Researcher: The target is the liver-like fatty acid-binding protein from Saccoglossus kowalevskii.

Target sequence: MAFAGKWAFARNEKMREFAIAAGAPEDKVDQMIDVPITVECKKDGDYYTMTFTGPKKSIVQKFKTGEAFTEEIGPFGKTRVAIARVEGDKMAIRGINEGEAVEKREVIGDEMIFTFVKPGIPYMAKRYFKRA

Starting minibinder sequence: SDEAYDEFMRRVEALERRVSSRRIKRDLRRLEQFYEMLFFVFPMPDEEMMDMLWEMFDEIVEEARRGGGGDRDRDRRDRDRDRDR

The two are predicted to dock like this:
Amino acid sequence: MAFAGKWAFARNEKMREFAIAAGAPEDKVDQMIDVPITVECKKDGDYYTMTFTGPKKSIVQKFKTGEAFTEEIGPFGKTRVAIARVEGDKMAIRGINEGEAVEKREVIGDEMIFTFVKPGIPYMAKRYFKRA
Amino acid sequence: SDEAYDEFMRRVEALERRVSSRRIKRDLRRLEQFYEMLFFVFPMPDEEMMDMLWEMFDEIVEEARRGGGGDRDRDRRDRDRDRDR
Repeated sequence: MAFAGKWAFARNEKMREFAIAAGAPEDKVDQMIDVPITVECKKDGDYYTMTFTGPKKSIVQKFKTGEAFTEEIGPFGKTRVAIARVEGDKMAIRGINEGEAVEKREVIGDEMIFTFVKPGIPYMAKRYFKRA
Repeated sequence: SDEAYDEFMRRVEALERRVSSRRIKRDLRRLEQFYEMLFFVFPMPDEEMMDMLWEMFDEIVEEARRGGGGDRDRDRRDRDRDRDR
């Protein structure tokens, strides 16, 4: 399974521009977008479990294609209802409400790439991870 | 916690319903957009992020109190409502 294993944050692309367009203060954005996180992905039956571990906290997402799940999307317990679709080395996670951000994930070689899209923001931001 | 973020959004929405100013409403909607995007932009936000959200909100509250009547700021200030796109 292409996503399986451990992944470490490597770099961002267009994340600064995306964040500023989303409303982040320009003078603080750089210190906020380069947070070192690791991702571990396991598959058990039809379910994927992705664990995101930062300096202070871990967040767990568990999902299967086509099934609605509660996604933790912010600090301190902020959530949304989302549906994932997984197709080989690609997946998309979409909120069920109009205008919500879409997160796409793709494995290419030794990199896992998260792409973030939001209606009204003219950038597609990317976060790159390398196999750890 | 959930409670901190629910309270923040509750306060923002309550102020948005109270104010008449198009400029203040626009600023509150922009803050709501940023709040909703936090996790996608900053995957592990911390206490400093929450403090920043409250500072942004408090500035809008203060501006709304100085303006008093809201839309009495005139419509010409709303001509730039899309400047940040």

All structures and binding effects here are predictions, and none of these binders has been made or measured.

What does F39I/M50Q do?

Modeller: The pair is predicted to be tolerated, without gain, so the starting design remains the template. In binder helix 2, Ile39 touches target Glu72 but loses phenylalanine's contacts with Ile59, Ile73 and Gly74. In helix 3, Gln50 adds a hydrogen bond to target Pro75's backbone. These effects may cancel.

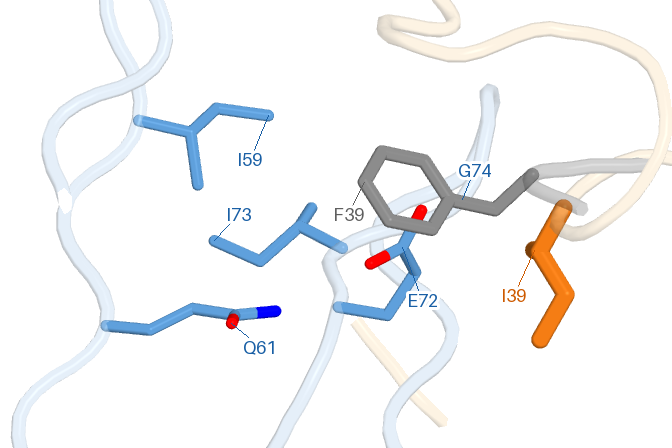
F39I beside target Ile59, Glu72 and Ile73, with the old side chain gray, the new one orange and target residues blue. In every panel, a dashed line is a polar contact in that particular model; a bond that most other predictions lack is treated as absent in the text.

Researcher: And Q33S, in helix 2?

Modeller: The predicted effect is neutral, and the template stays. Either side chain only grazes target Ala22, so shortening it probably costs little.

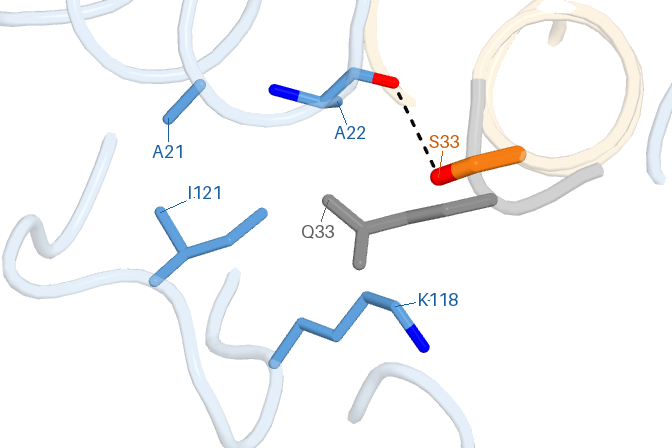
Q33S near target Ala22 and Lys118.

Researcher: How does Y5N/Y35E/F40T/L53V fare?

Modeller: The modelled interface improves, making this the template. Asn5, in helix 1, gains a backbone hydrogen bond with target Phe76 as binder Asp2 loses one. Glu35 moves from target Lys78 to Pro75 and Phe76, and Val53 also reaches Phe76. The smaller Thr40 gives up target Ile73, Arg80 and Ala101, keeps Phe116 and adds Phe18. Enclosing Phe76 may help, but no edit can be credited alone.

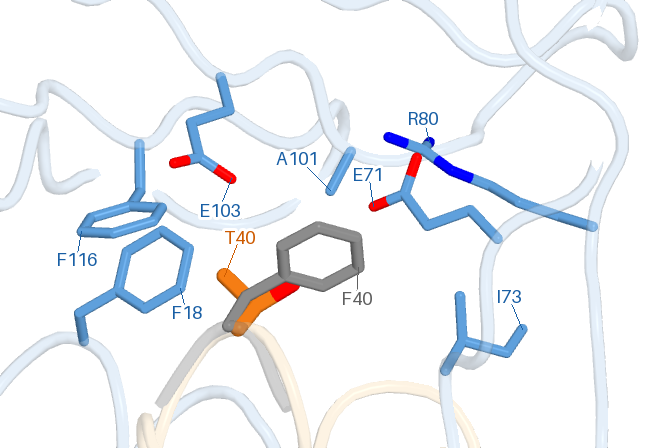
F40T among target Phe18, Ile73, Arg80 and Phe116.

Researcher: What about D2N/F8L/V41A/E48D?

Modeller: It is predicted to be severely damaging, leaving no reliable binding pose, and is dropped. Binder Phe8 lies against target Phe76 in the template, and Val41 against Phe18 and Ala19, while Asp2 and Glu48 make little contact. Shrinking those hydrophobic side chains is a plausible cause.

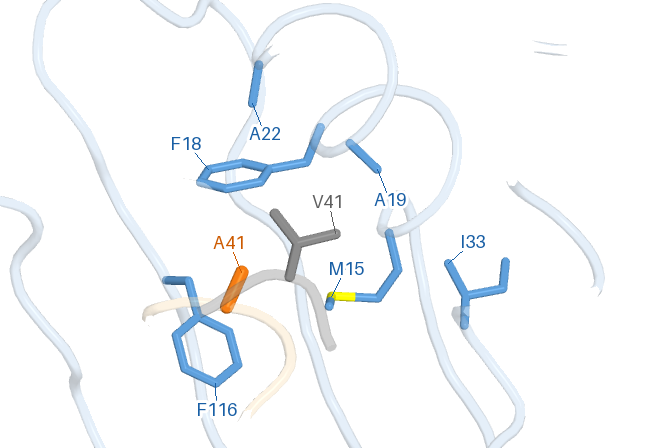
V41A near target Phe18 and Ala19.

Researcher: What happens with F39I alone?

Modeller: The modelled interface holds level, so the template is unchanged. Ile39 keeps target Glu72 and Ile73 but loses Gly74 and the backbone hydrogen bond to Ile73, apparently at little cost.

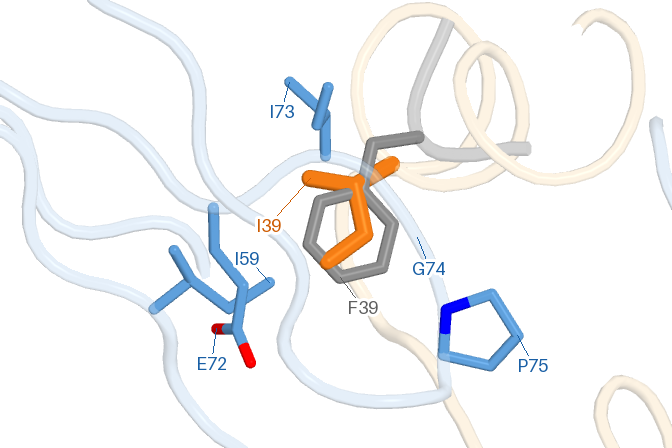
F39I beside target Glu72, Ile73 and Gly74.

Researcher: And R30F, in helix 2?

Modeller: That is computed to be highly unfavorable and is discarded, with no dependable pose. Binder Arg30 only brushes target Ile20 and Ala22, so its contacts don't explain the loss. A rigid aromatic ring may suit this edge poorly.

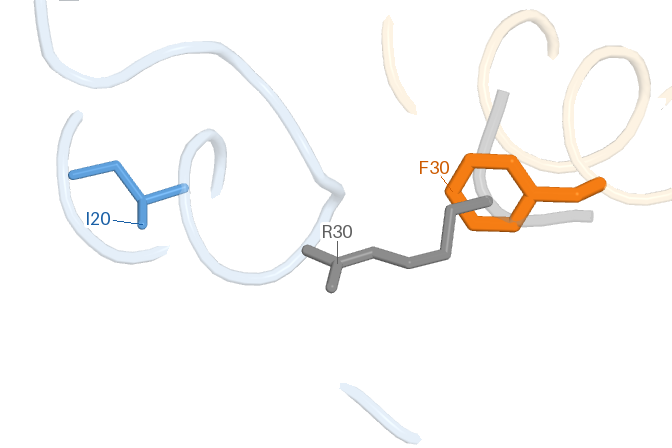
R30F near target Ile20.

Researcher: What does F34S/E35M/E36Q/M37E do to that helix?

Modeller: The modelled interface deteriorates sharply, with no credible pose, and the template stays. The edits remove binder Phe34's ring from target Ala22 through Pro25, and the charge pairing binder Glu36 with target Lys78. They also put a charge where Met37 meets target Phe18. Any of these could be costly.

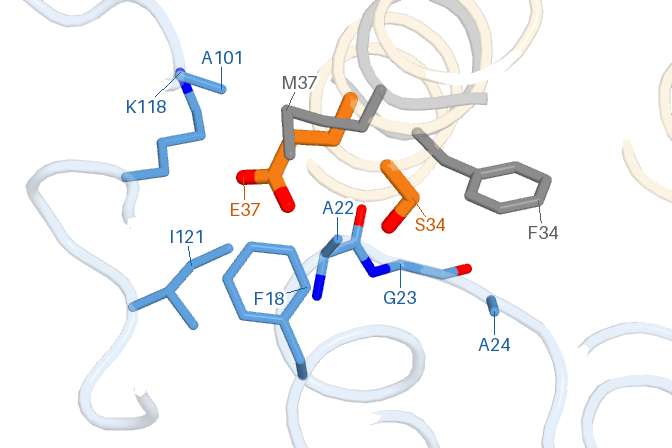
M37E and F34S, laid onto the template's pose, near target Phe18, Ala22 and Gly23.

Researcher: How about N5Y/F39P/V41P/M44E?

Modeller: The predicted effect is negative, so it is set aside. The pose shifts, and Tyr5 lacks the backbone hydrogen bond to target Phe76. Prolines, which cannot donate backbone hydrogen bonds, may distort helix 2, and position 39 loses its bond to target Ile73. In the following loop, charged Glu44 abandons methionine's hydrophobic contacts with target Ile37, Phe52 and Ile59.

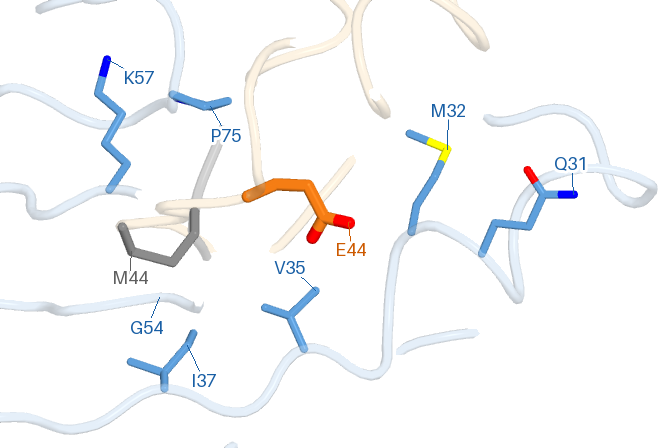
M44E near target Val35 and Ile37.

Researcher: And M50Q/E63K, both in helix 3?

Modeller: This pair is predicted to be advantageous and becomes the template. Like methionine, Gln50 rests against target Pro75 and Phe76, but its amide also hydrogen-bonds to Pro75's backbone. Position 63 makes no lasting contact either way. That suggests Gln50 is responsible, though the trial doesn't isolate it.

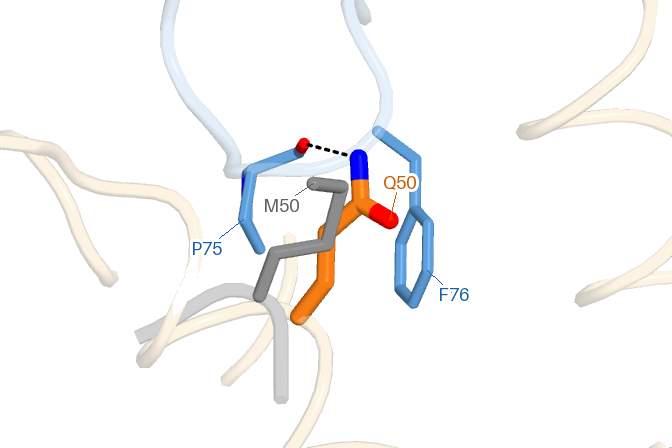
M50Q beside target Pro75 and Phe76.

Researcher: What does L38I do in helix 2?

Modeller: It is computed to be favorable and is carried forward. Both side chains touch target Pro75, and binder Phe34 regains contact with target Ala22. Isoleucine's branching may fit better, but the contacts say little about why.

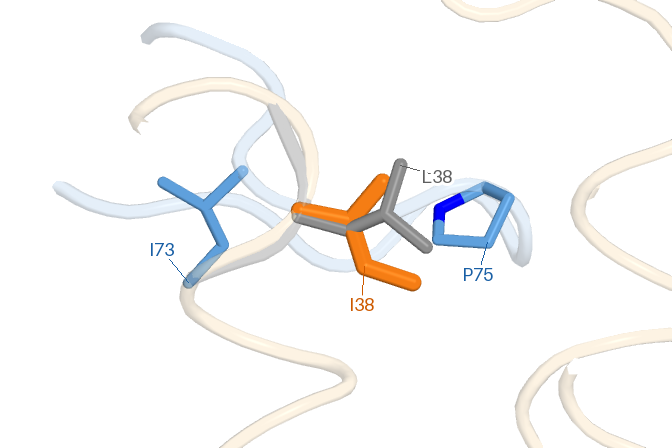
L38I beside target Ile73 and Pro75.

Researcher: And P43K, in the loop after that helix?

Modeller: The modelled interface improves, and Lys43 joins the template. Proline touches target Arg127, whereas lysine stretches along Ile37, Phe52 and Phe114 and forms a salt bridge with Glu103. A long hydrocarbon stem with a charged tip seems to suit this pocket, despite target Arg105's like charge nearby. Binder Arg30 and Gln33 also gain hydrogen bonds to the backbone of target Ile20 through Ala22.

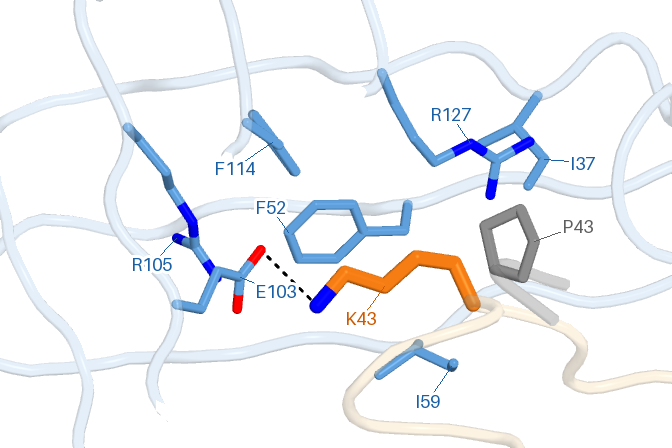
P43K among target Ile37, Phe52, Glu103 and Arg105.

Researcher: What follows from R30Y/F34I/K43M/M44S?

Modeller: A strongly negative predicted effect, with no trustworthy pose, so none is kept. Met43 cannot form the salt bridge to target Glu103, Tyr30 replaces an arginine bonded to the target backbone, and positions 34 and 44 lose hydrophobic bulk. Their separate costs are unknown.

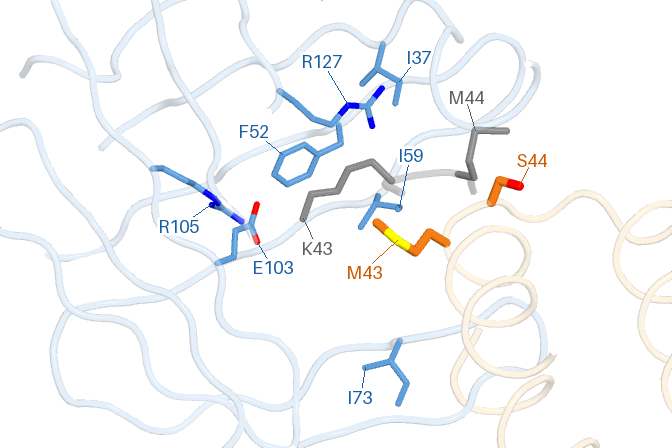
K43M and M44S, laid onto the template's pose, near target Ile37, Phe52 and Glu103.

Researcher: How does F42L, at the end of helix 2, fare?

Modeller: It is predicted to be very damaging, and Phe42 stays. Leucine keeps target Met32 and Ile33 but no longer reaches Met15 and Ala19. The binder also loses Phe39's backbone bond to target Ile73 and Glu35's salt bridge to Lys78. The larger ring probably seats the whole helix.

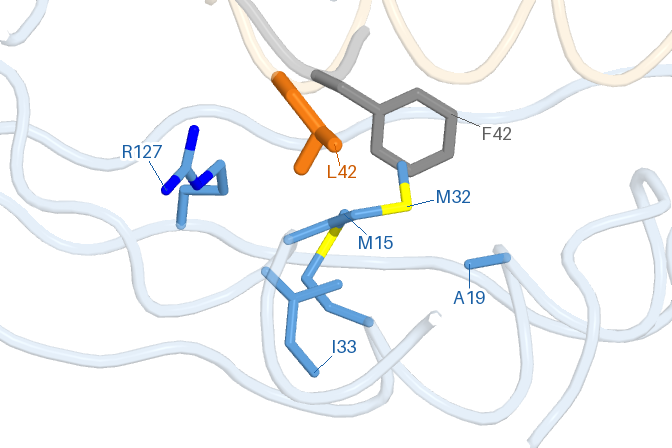
F42L among target Met15, Ala19, Met32 and Ile33.

Researcher: And E36I?

Modeller: The modelled interface deteriorates, so the template keeps Glu36. Isoleucine still touches target Ile73 but cannot pair with Lys78, and the hydrogen bonds from binder Arg30 and Gln33 disappear. New contacts elsewhere apparently don't compensate.

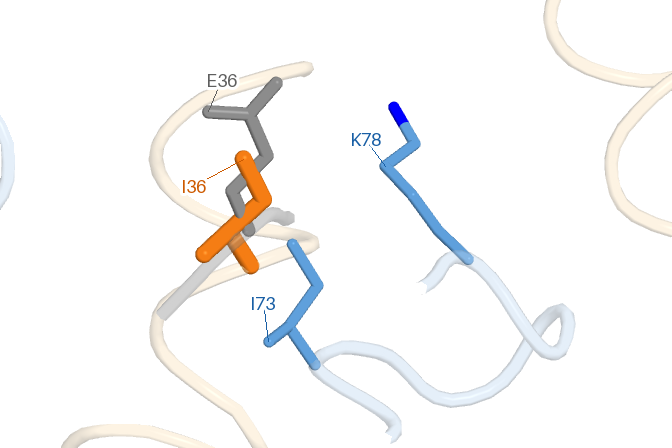
E36I beside target Ile73 and Lys78.

Researcher: What about F8Y, in helix 1?

Modeller: It is computed to be unfavorable and is not adopted. Tyrosine still meets target Phe76, but binder Ser1 and Asn5 lose their backbone-to-backbone bonds with that residue, although Asn5 bonds to it another way. The added hydroxyl may nudge the helix out of position.

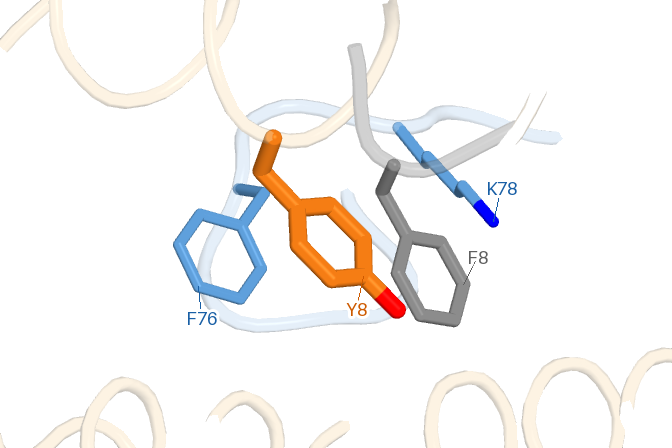
F8Y near target Phe76 and Lys78.

Researcher: And F34Y/T40V/D46E/Q50M?

Modeller: The predicted effect is strongly negative, leaving the template as it is. Tyr34 slips off target Gly23 and Ala24 toward Lys28, and Met50 loses the hydrogen bond to Pro75. Val40 adds target Arg80, and Glu46 bonds to the backbone of Lys56 and Lys57. The losses seem to dominate, but no single edit can be blamed.

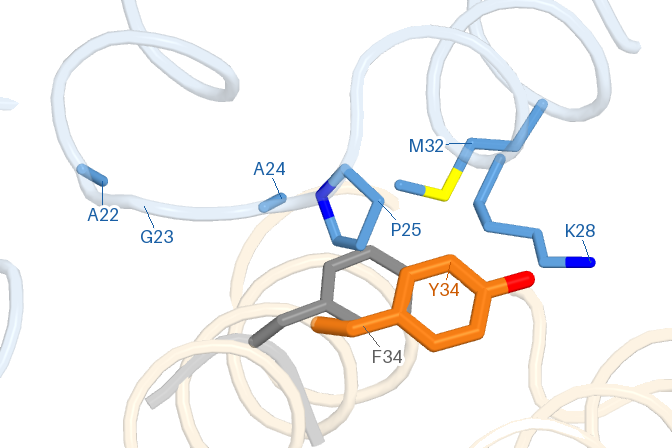
F34Y near target Gly23, Ala24, Pro25 and Lys28.

Researcher: What does F39I do on the current template?

Modeller: Here it is predicted to be advantageous, and it is kept. Ile39 gives up target Pro75 but retains Ile59, Glu72, Ile73, Gly74 and the backbone bond to Ile73, while binder Lys43 gains target Ile59. The intervening edits may let isoleucine sit better than in its earlier, neutral trials.

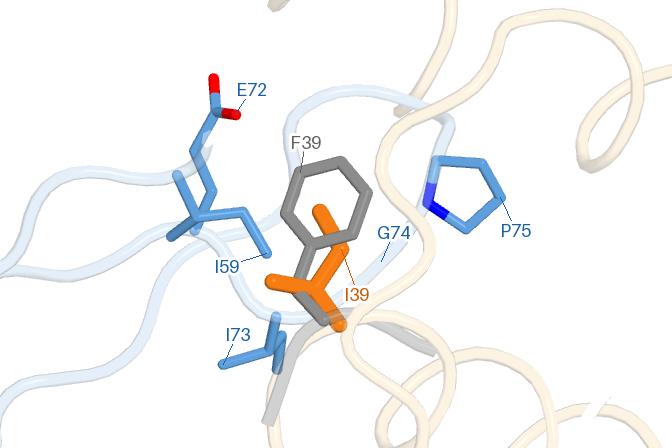
F39I among target Ile59, Ile73, Gly74 and Pro75.

Researcher: And R30Q?

Modeller: It is predicted to be tolerated without benefit, so Arg30 stays. Glutamine loses the hydrogen bond to target Ile20, keeps the one to Ala21 and touches Gly23. Another flexible polar side chain seems sufficient.

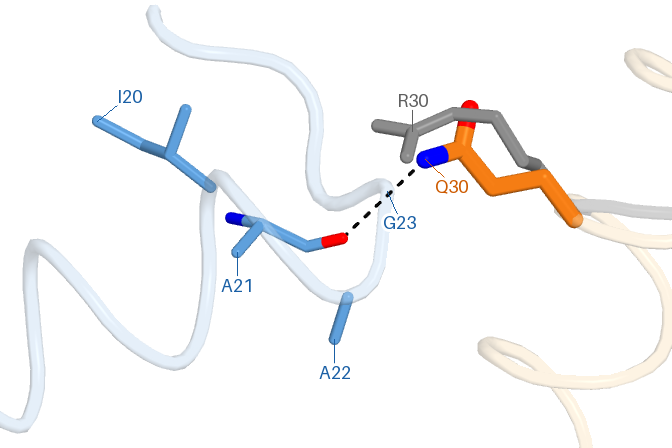
R30Q near target Ile20, Ala21 and Gly23.

Researcher: Which design is best overall?

Modeller: The one carrying Y5N/Y35E/L38I/F39I/F40T/P43K/M50Q/L53V/E63K. Its modelled interface is confident and greatly improved over the start.

Final sequence: SDEANDEFMRRVEALERRVSSRRIKRDLRRLEQFEEMIITVFKMPDEEMQDMVWEMFDEIVEKARRGGGGDRDRDRRDRDRDRDR

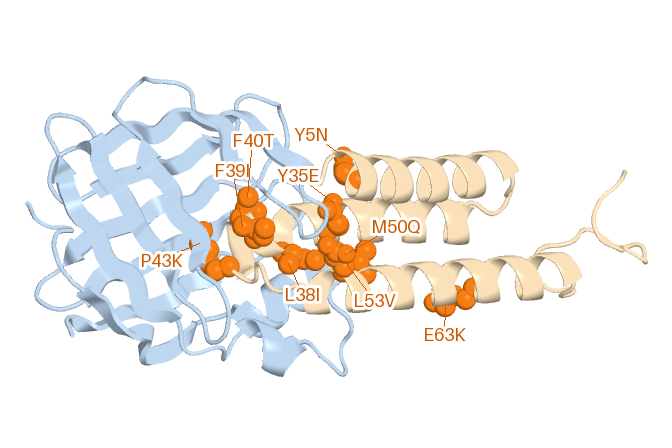
The final complex, with the target pale blue, the binder pale orange and side chains that differ from the start as orange spheres.

Researcher: What does this target want from a binder?

Modeller: The predictions favor a hydrophobic helix 2, with Phe42 against target Met15, Ala19, Met32 and Ile33, and isoleucines at 38 and 39 along the stretch from Glu72 to Pro75. Binder Phe34, Met37 and Val41 also appear important, though they only change in combination with other edits. Binder Asn5, Phe8, Gln50 and Val53 surround target Phe76.

They also favor well-placed polar groups: lysine at 43 for target Glu103, glutamate at 36 for Lys78, and arginine or glutamine at 30 for the backbone around Ala21. They argue against shrinking Phe42, adding a hydroxyl to Phe8, making 36 hydrophobic or putting an aromatic ring at 30, and less certainly against prolines in helix 2.